# A nanobody against a *Halothiobacillus* thioredoxin family protein

Target, a thioredoxin family protein from *Halothiobacillus* sp.: MGNGFYPDEWANVELKHLMQGSTLKQQTMDELKAAHPALFVLFGGIHCGVCQVIKPKLETLLSKNFPDIAFVYFDCEQHPDICGQSRVFSLPTIRFFLEGQLSLEKSRVFSLKELAQDIDRLYRLWHQ

Starting nanobody, numbered sequentially along the chain: EVQLVESGGGLVQAGGSLRLSCVASGITLGKSSTAWYRQPPGNERDWVATIYRDRTRYADSVKGRFTVSRDNAKNTLYLQMNSLEPEDTATYYCWDRRNHIWGQGTLVTVSS

The predicted pose of the binder on its target:
Amino acid sequence: MGNGFYPDEWANVELKHLMQGSTLKQQTMDELKAAHPALFVLFGGIHCGVCQVIKPKLETLLSKNFPDIAFVYFDCEQHPDICGQSRVFSLPTIRFFLEGQLSLEKSRVFSLKELAQDIDRLYRLWHQ
Amino acid sequence: EVQLVESGGGLVQAGGSLRLSCVASGITLGKSSTAWYRQPPGNERDWVATIYRDRTRYADSVKGRFTVSRDNAKNTLYLQMNSLEPEDTATYYCWDRRNHIWGQGTLVTVSS
């Protein structure tokens, strides 16, 4: 049963035009960074237990507290090409981009409380 | 009662120009990232341009031909389309990131 791990269902961004059959086009990350001034990406996997726990928590946190941040989830088992091209070495990995530039990155083990504080600080500076 | 309403679509010959408008009510466009998307007949909705504050970004297919701008006094987003090609034929949508809202769309048809 599908539980919303599809990029376009979960990510609240339009991704269908970036699909080429069952794979994502090579320019996907460049276009997402260009189209969305604030972009938060979670790289995960269906067999990553930590990813499954934090994914819904991040979705709730971002949608409620940071409405200007676009949120995208990539399952690295479904889309190994984008995770490979992004040089994702461990799961979960989050990357937060502001104006196309990487502003925050965390991998494997991190505090959601500290992550929320870091996002809040960056978000406020970006909106000043 | 947040609403985005596009207008300005129509039939134009290749090489021509057209300006689309997106009037917002219930929100202030200058505070949010807003964008133009387009849906060609039988295809998925495709990103065209984004404006946030004083920055604009464009899809490669429209760079140099299209210009997005905003008039804060009129709470209106514009898309100036020059050097139109038949491949630009689509329904054009205005979108607001903060409120996750789309307009109803305006049809642009570019004939050869």
């Amino acid at each position: 049963m599908g539980n919303g791990f599809y990029p376009d269902e979960w990510a609240n961004v339009e991704l269908k035009h970036l699909m080429q059959g069952s794979t994502l086009k090579q320019q996907t990350m460049d276009e997402l960074k260009a189209a969305h001034p604030a972009l938060f990406v979670l790289f995960g996997g269906i067999h990553c237990g930590v990813c499954q726990v934090i994914k819904p928590k991040l979705e709730t946190l971002l949608s409620k507290n940071f409405p200007d941040i676009a949120f995208v989830y990539f399952d690295c088992e479904q889309h190994p090409d984008i995770c490979g091209q992004s040089r994702v070495f461990s799961l979960p990995t989050i990357r937060f981009f502001l104006e196309g530039q990487l502003s925050l990155e965390k991998s494997r083990v991190f505090s959601l409380k500290e992550l929320a504080q870091d996002i809040d600080r960056l978000y406020r500076l970006w909106h000043q | 009662e947040v609403q985005l309403v596009e207008s300005g679509g129509g039939l134009v010959q290749a090489g021509g120009s057209l300006r689309l408008s997106c009037v917002a009510s219930g929100i202030t466009l200058g505070k949010s990232s807003t964008a133009w998307y387009r849906q060609p007949p039988g295809n998925e909705r495709d990103w065209v341009a984004t404006i946030y504050r004083d920055r604009t970004r464009y899809a490669d297919s429209v760079k140099g031909r299209f210009t997005v701008s905003r008039d804060n006094a009129k709470n209106t987003l514009y898309l100036q389309m020059n050097s139109l090609e038949p491949e630009d034929t689509a329904t054009y949508y205005c979108w607001d990131r903060r409120n996750h809202i789309w307009g109803q769309g305006t049809l642009v048809t570019v004939s050869s």

Every structure and mutation effect described here comes from computational prediction, not from measurement.

## CDR1 and CDR2 near target P37

Problem: The reference, meaning the best design so far, is initially the starting nanobody. What does S33L in its CDR1 do?

Solution: It is predicted to be very harmful. Leucine lies against target P37, as serine does, but the whole binder shifts. Its framework residues Y37 and E44 leave target E14, K16 and H17 for T23 and L24. A possible explanation is that the larger side chain cannot fit beside the rigid proline without displacing the binder.

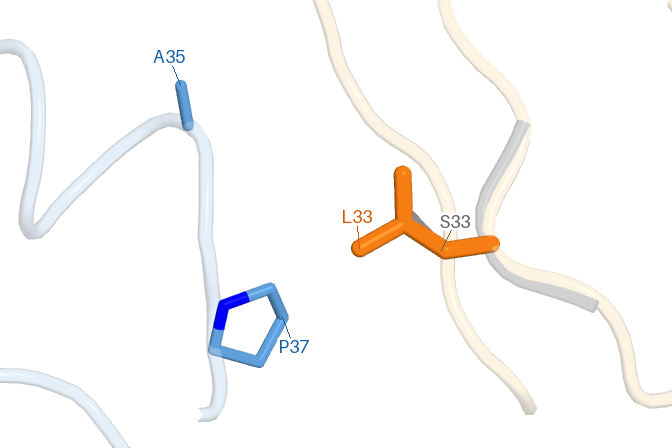
S33L near target A35 and P37, with the old binder laid onto the new pose, the old side chain in gray, the new one in orange and target residues in blue. Here and below, any dashes link polar atoms that lie close in one sampled model; the discussion ignores those that don't recur across predictions.

Problem: How does a variant with Y52I in CDR2 and R97Y in CDR3 fare?

Solution: The pair is predicted to be very harmful, and the binder cannot be placed reliably. In the reference, binder Y52 rests against target P37 and W126 and hydrogen-bonds to H127. Binder R97 hydrogen-bonds to target N12 and lies along D68 and A70. Isoleucine cannot form side-chain hydrogen bonds, and tyrosine is stiffer than arginine, so either mutation could be responsible.

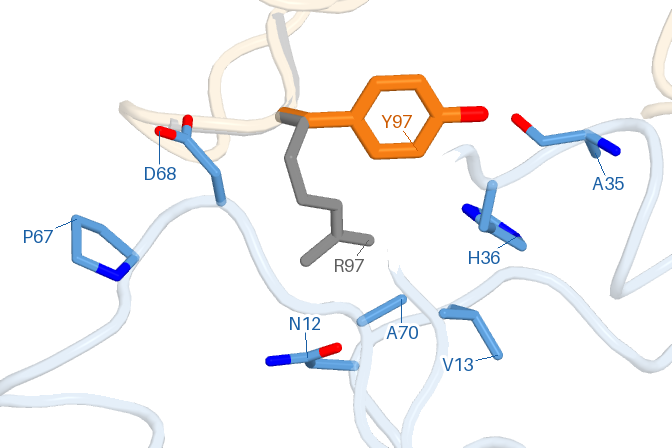
R97Y, with the variant laid onto the reference pose, near target N12, H36, P67, D68 and A70.

Problem: What happens when CDR2 receives both T50L and R55G?

Solution: This combination is predicted to be severely harmful, with no dependable binding arrangement. Binder T50 normally hydrogen-bonds to the backbone of target A35 and nestles against A35 and P37, while binder R55 forms a salt bridge with target E99. Leucine lacks the hydroxyl and glycine lacks the charge, but this variant cannot separate their costs.

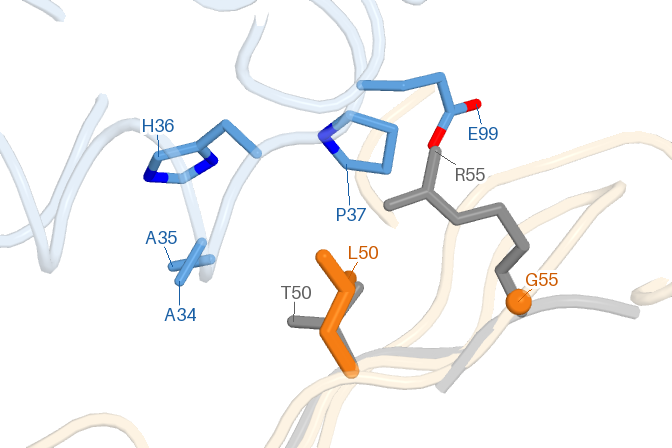
T50L and R55G, with the variant laid onto the reference pose, near target A35, P37 and E99.

Problem: What if S33L in CDR1 is paired with Y52N in CDR2?

Solution: Together they are predicted to be very harmful, leaving the binder's position uncertain. Both original residues touch target P37, and asparagine offers less surface than tyrosine to cover it and target W126. However, S33L does comparable damage alone, so little can be concluded about Y52N.

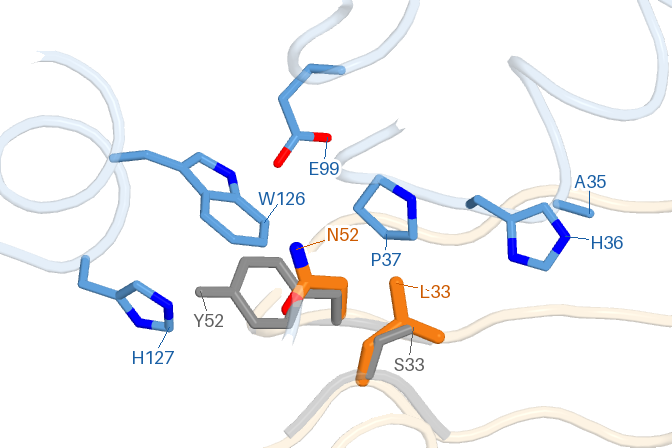
Y52N and S33L, with the variant laid onto the reference pose, near target P37, W126 and H127.

## Across the CDR loops

Problem: What is the effect of R98G in CDR3?

Solution: The mutation is predicted to be harmful. Binder R98 lies across target P67 and D68 and forms a salt bridge with D68, whereas glycine hardly reaches either. Binder H100 gains a hydrogen bond to the backbone of target W10, but binder R97 loses one to the backbone of N12, and the framework lets go of target E14. The missing charge and reach probably contribute to the decline.

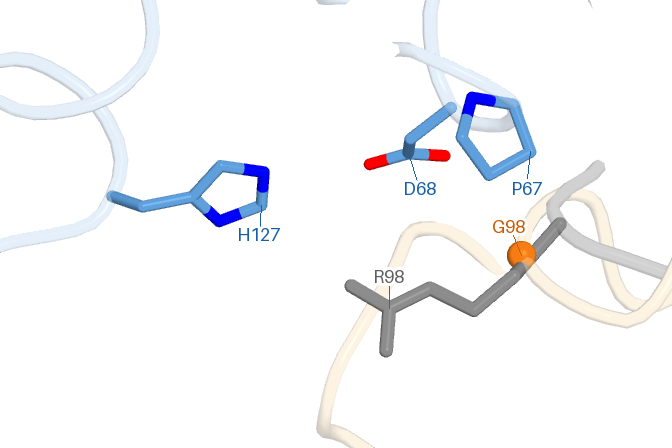
R98G near target P67, D68 and H127.

Problem: How does CDR2 respond to Y52H?

Solution: Histidine here is predicted to be harmless, though no real improvement. Its ring still meets target P37 and W126, but the hydrogen bond to H127 is gone. Elsewhere, binder R57 reaches target E99, while a few contacts lapse, including that of binder S33 with P37. Covering P37 and W126 seems to matter more than tyrosine's hydrogen bond. The reference keeps Y52.

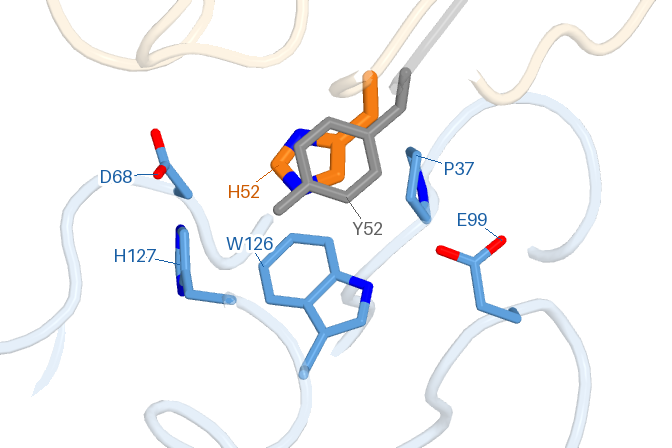
Y52H near target P37, E99, W126 and H127.

Problem: What follows from W95T and H100R, both in CDR3?

Solution: The two are predicted to be harmless, with little net effect, and are not adopted. Neither tryptophan nor threonine at binder position 95 holds a steady target contact. Binder H100 touches target N12, while its replacement finds no lasting partner. The binder also moves, exchanging framework contacts at target E14, K16 and H17 for contacts at K25 and a hydrogen bond from binder S32 to target D68. Gains and losses may roughly cancel.

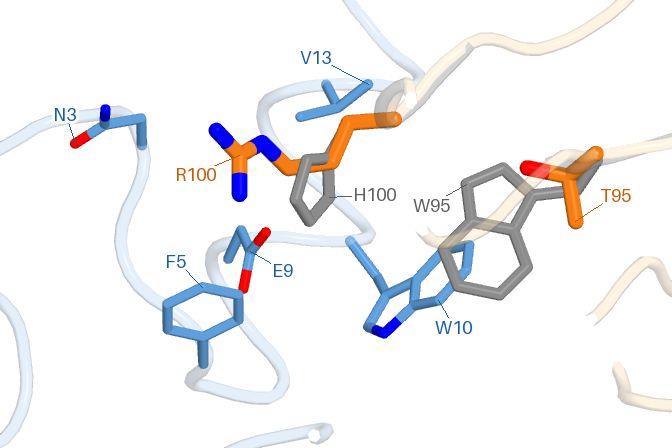
H100R and W95T, with the old binder laid onto the new pose, near target F5, E9, W10 and V13.

Problem: Does K31T in CDR1 change the outlook?

Solution: It is predicted to be harmless, making essentially no difference. Binder K31 only grazes target D68 and H127, and threonine has no consistent contact. This position appears too peripheral for its positive charge to count for much. The reference stays unchanged.

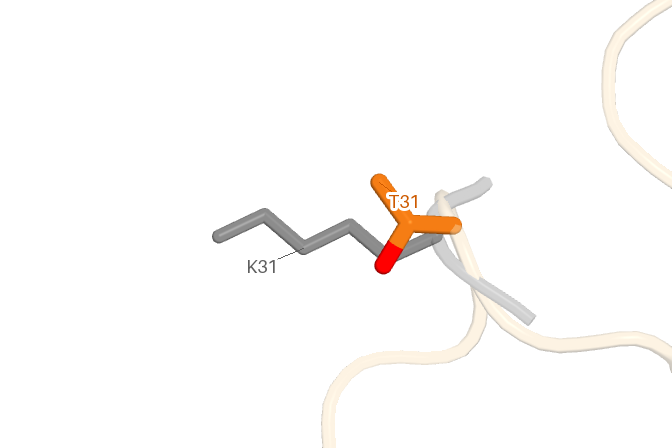
K31T, with no target residue close enough to be drawn.

## CDR2 positions 55 and 57

Problem: What comes of introducing R55F and R57Y together?

Solution: The double mutation is predicted to be highly harmful, and no trustworthy complex emerges. In the reference, binder R55 pairs with target E99 and binder R57 leans on target A34. Aromatic rings remove both positive charges and may be harder to accommodate than flexible arginines. Neither mutation can be blamed individually.

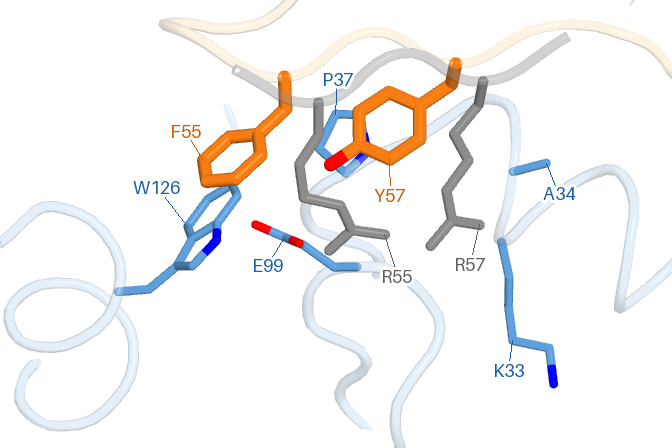
R57Y and R55F near target A34, P37 and E99.

Problem: What does R57N do by itself?

Solution: R57N is predicted to be helpful, and this variant becomes the reference. Asparagine keeps the contact with target A34 and adds a hydrogen bond to its backbone. A short amide plausibly suits this helix, since alanine offers polar partners only through its main chain. The binder also repositions: its D46 meets target K25, and its Y37 and E44 leave target E14, K16 and H17. Similar movement accompanies S33L, so the shift alone is unlikely to explain the gain.

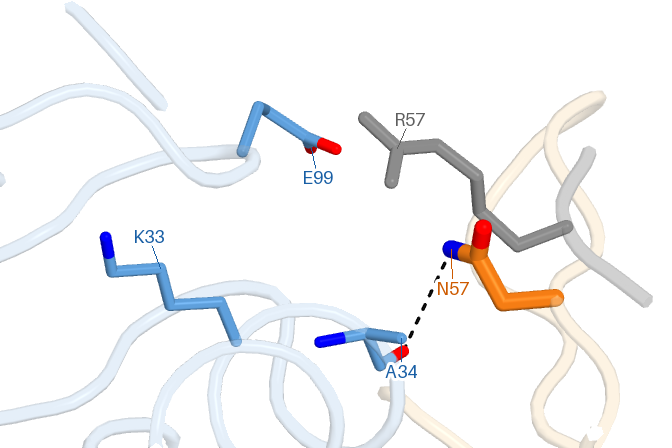
R57N near target K33, A34 and E99.

## CDR3 position 97

Problem: With N57 in place, what is the effect of R97S?

Solution: Serine is predicted to be harmful. In the current reference, binder R97 hydrogen-bonds to target H36 and stretches along D68 and A70. Serine merely brushes target P67 and D68. It is polar, but probably too short to engage this part of the surface.

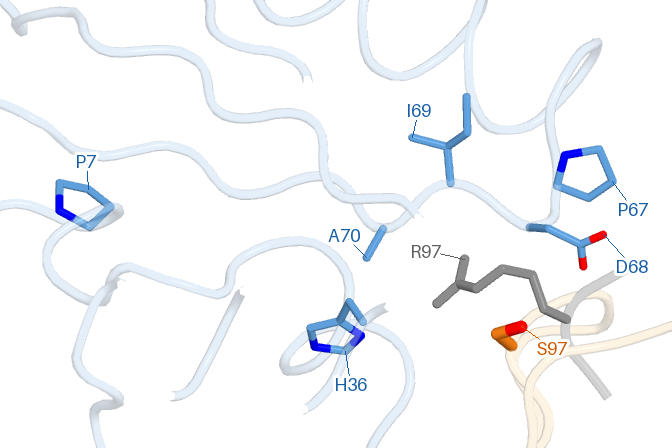
R97S near target H36, P67, D68 and A70.

Problem: How does R97Q compare with the same reference?

Solution: Glutamine is predicted to be helpful and is carried forward. It preserves the contacts with target D68 and A70, and hydrogen-bonds to the backbone of P67 in place of H36. In the framework, binder Y37 gains contact with target M19, and binder R45 hydrogen-bonds to target S22. Taken with the serine result, this suggests that position 97 needs reach and a well-placed polar group more than a positive charge.

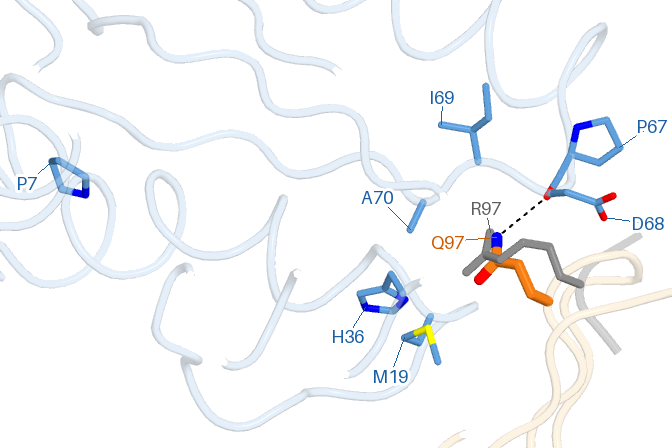
R97Q near target H36, P67, D68, I69 and A70.

## Around target E99, D68 and P37

Problem: The reference now carries N57 and Q97. What happens on adding Y52R and R55K in CDR2?

Solution: The pair is predicted to be helpful, and both mutations enter the reference. Binder R52 covers target P37 and W126 as tyrosine does, while adding a salt bridge to E99 and a hydrogen bond to the backbone of W126. Binder K55 has only marginal contact with E99, so the salt bridge effectively passes from position 55 to 52. Binder H100 loses a hydrogen bond to the backbone of target P67. Arginine's long stem and charged tip seem to suit this mixed nonpolar and acidic patch, although neither mutation is tested alone.

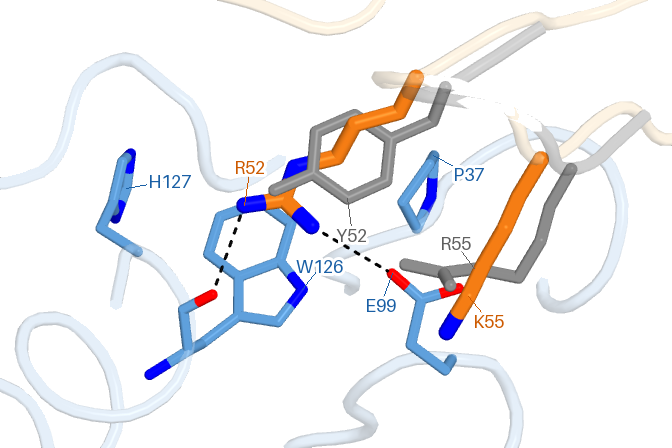
Y52R and R55K near target P37, E99, W126 and H127.

Problem: What does R98V in CDR3 do to this updated reference?

Solution: Valine is predicted to be harmful. It still touches target D68, but gives up arginine's salt bridge there, the contact with P67 and a hydrogen bond to H127. Binder H100 regains its bond to the backbone of target P67, while binder S33 loses touch with P37. As with glycine, the likely problem is a short, uncharged residue facing an acidic partner.

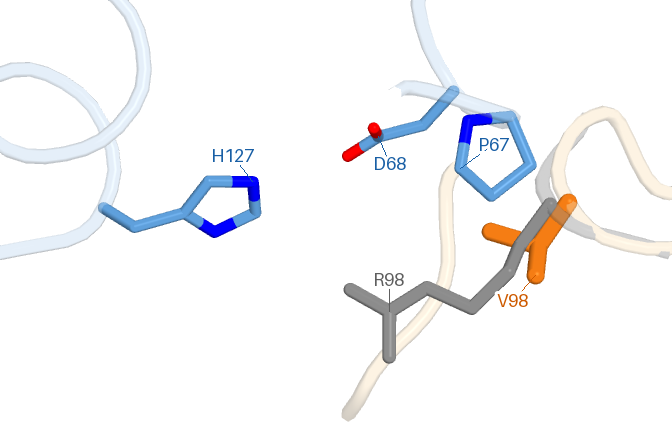
R98V near target P67, D68 and H127.

Problem: How does the variant with S32D in CDR1 fare?

Solution: This mutation is predicted to be harmful. Binder S32 makes only glancing contact with target D68, and aspartate places a negative charge close to that acidic side chain. Repulsion probably outweighs the hydrogen bond that binder H100 recovers with the backbone of target P67.

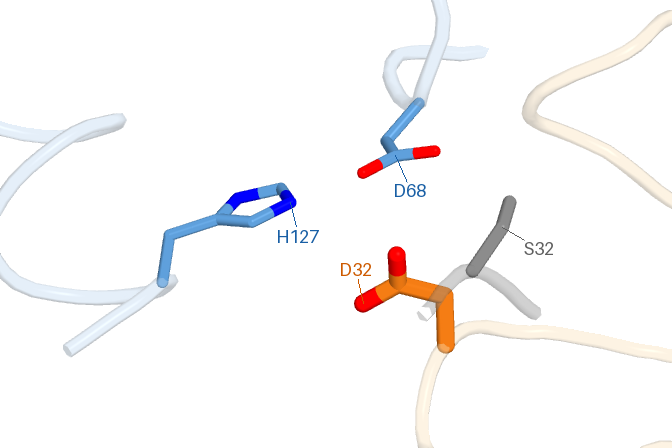
S32D near target D68 and H127.

Problem: What results from combining S33I in CDR1 with T50V in CDR2?

Solution: The combination is predicted to be very harmful, and the binder has no reliable placement. Both original residues sit against target P37. Isoleucine adds bulk at position 33, echoing S33L. Valine resembles threonine in shape but lacks the hydroxyl that can bond to the backbone of target A35. Crowding, the lost bond or both could be responsible.

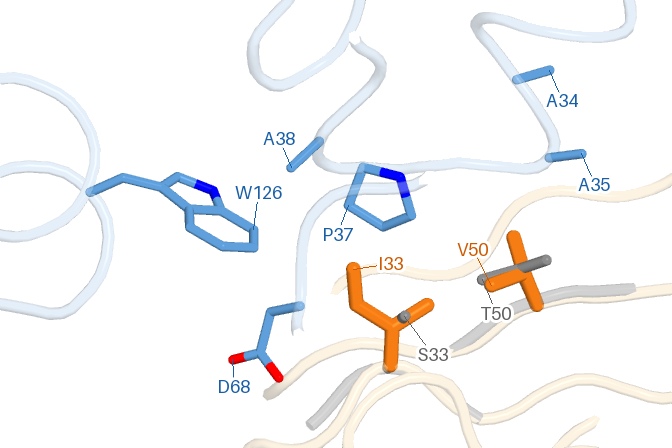
T50V and S33I, with the variant laid onto the reference pose, near target A34, A35 and P37.

## What this target wants from a binder

The best design carries Y52R, R55K, R57N and Q97 from R97Q, and is predicted to be far better than the start.

Its sequence is: EVQLVESGGGLVQAGGSLRLSCVASGITLGKSSTAWYRQPPGNERDWVATIRRDKTNYADSVKGRFTVSRDNAKNTLYLQMNSLEPEDTATYYCWDQRNHIWGQGTLVTVSS

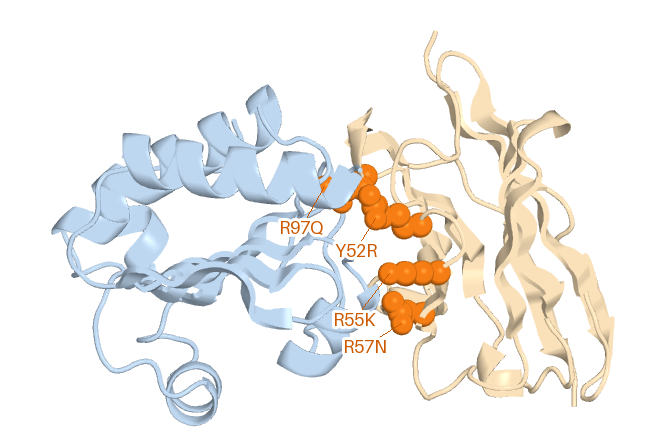
The final complex, with the target in pale blue, the binder in pale orange and side chains that differ from the start as orange spheres.

Around target A34, A35 and P37, the predictions favor compact polar binder residues: S33 beside the proline, with T50 and N57 bonding to the helix backbone. They favor arginine at 52, accompanied by K55, to cover target P37 and W126 and pair with E99. At the target's P67–A70 stretch, they favor glutamine at 97 for backbone hydrogen bonds and arginine at 98 for the salt bridge to D68.

Other binder residues complete the modelled interface. Framework Y37, E44, R45, D46 and W102 hold the target's M19–K25 loop, W47 rests on target A34 and A35, and R53 bonds to the backbone of target H127 and Q128. Binder W95 and H100 now meet target Q20, so their earlier tolerance of mutation may no longer apply.

The predictions disfavor bulk at binder position 33, negative charge at 32, and very short side chains at 97 or 98. Hydrophobic replacements at 50, and glycine or aromatic residues at 55 or an aromatic at 57, also look risky, though that evidence comes only from double mutations.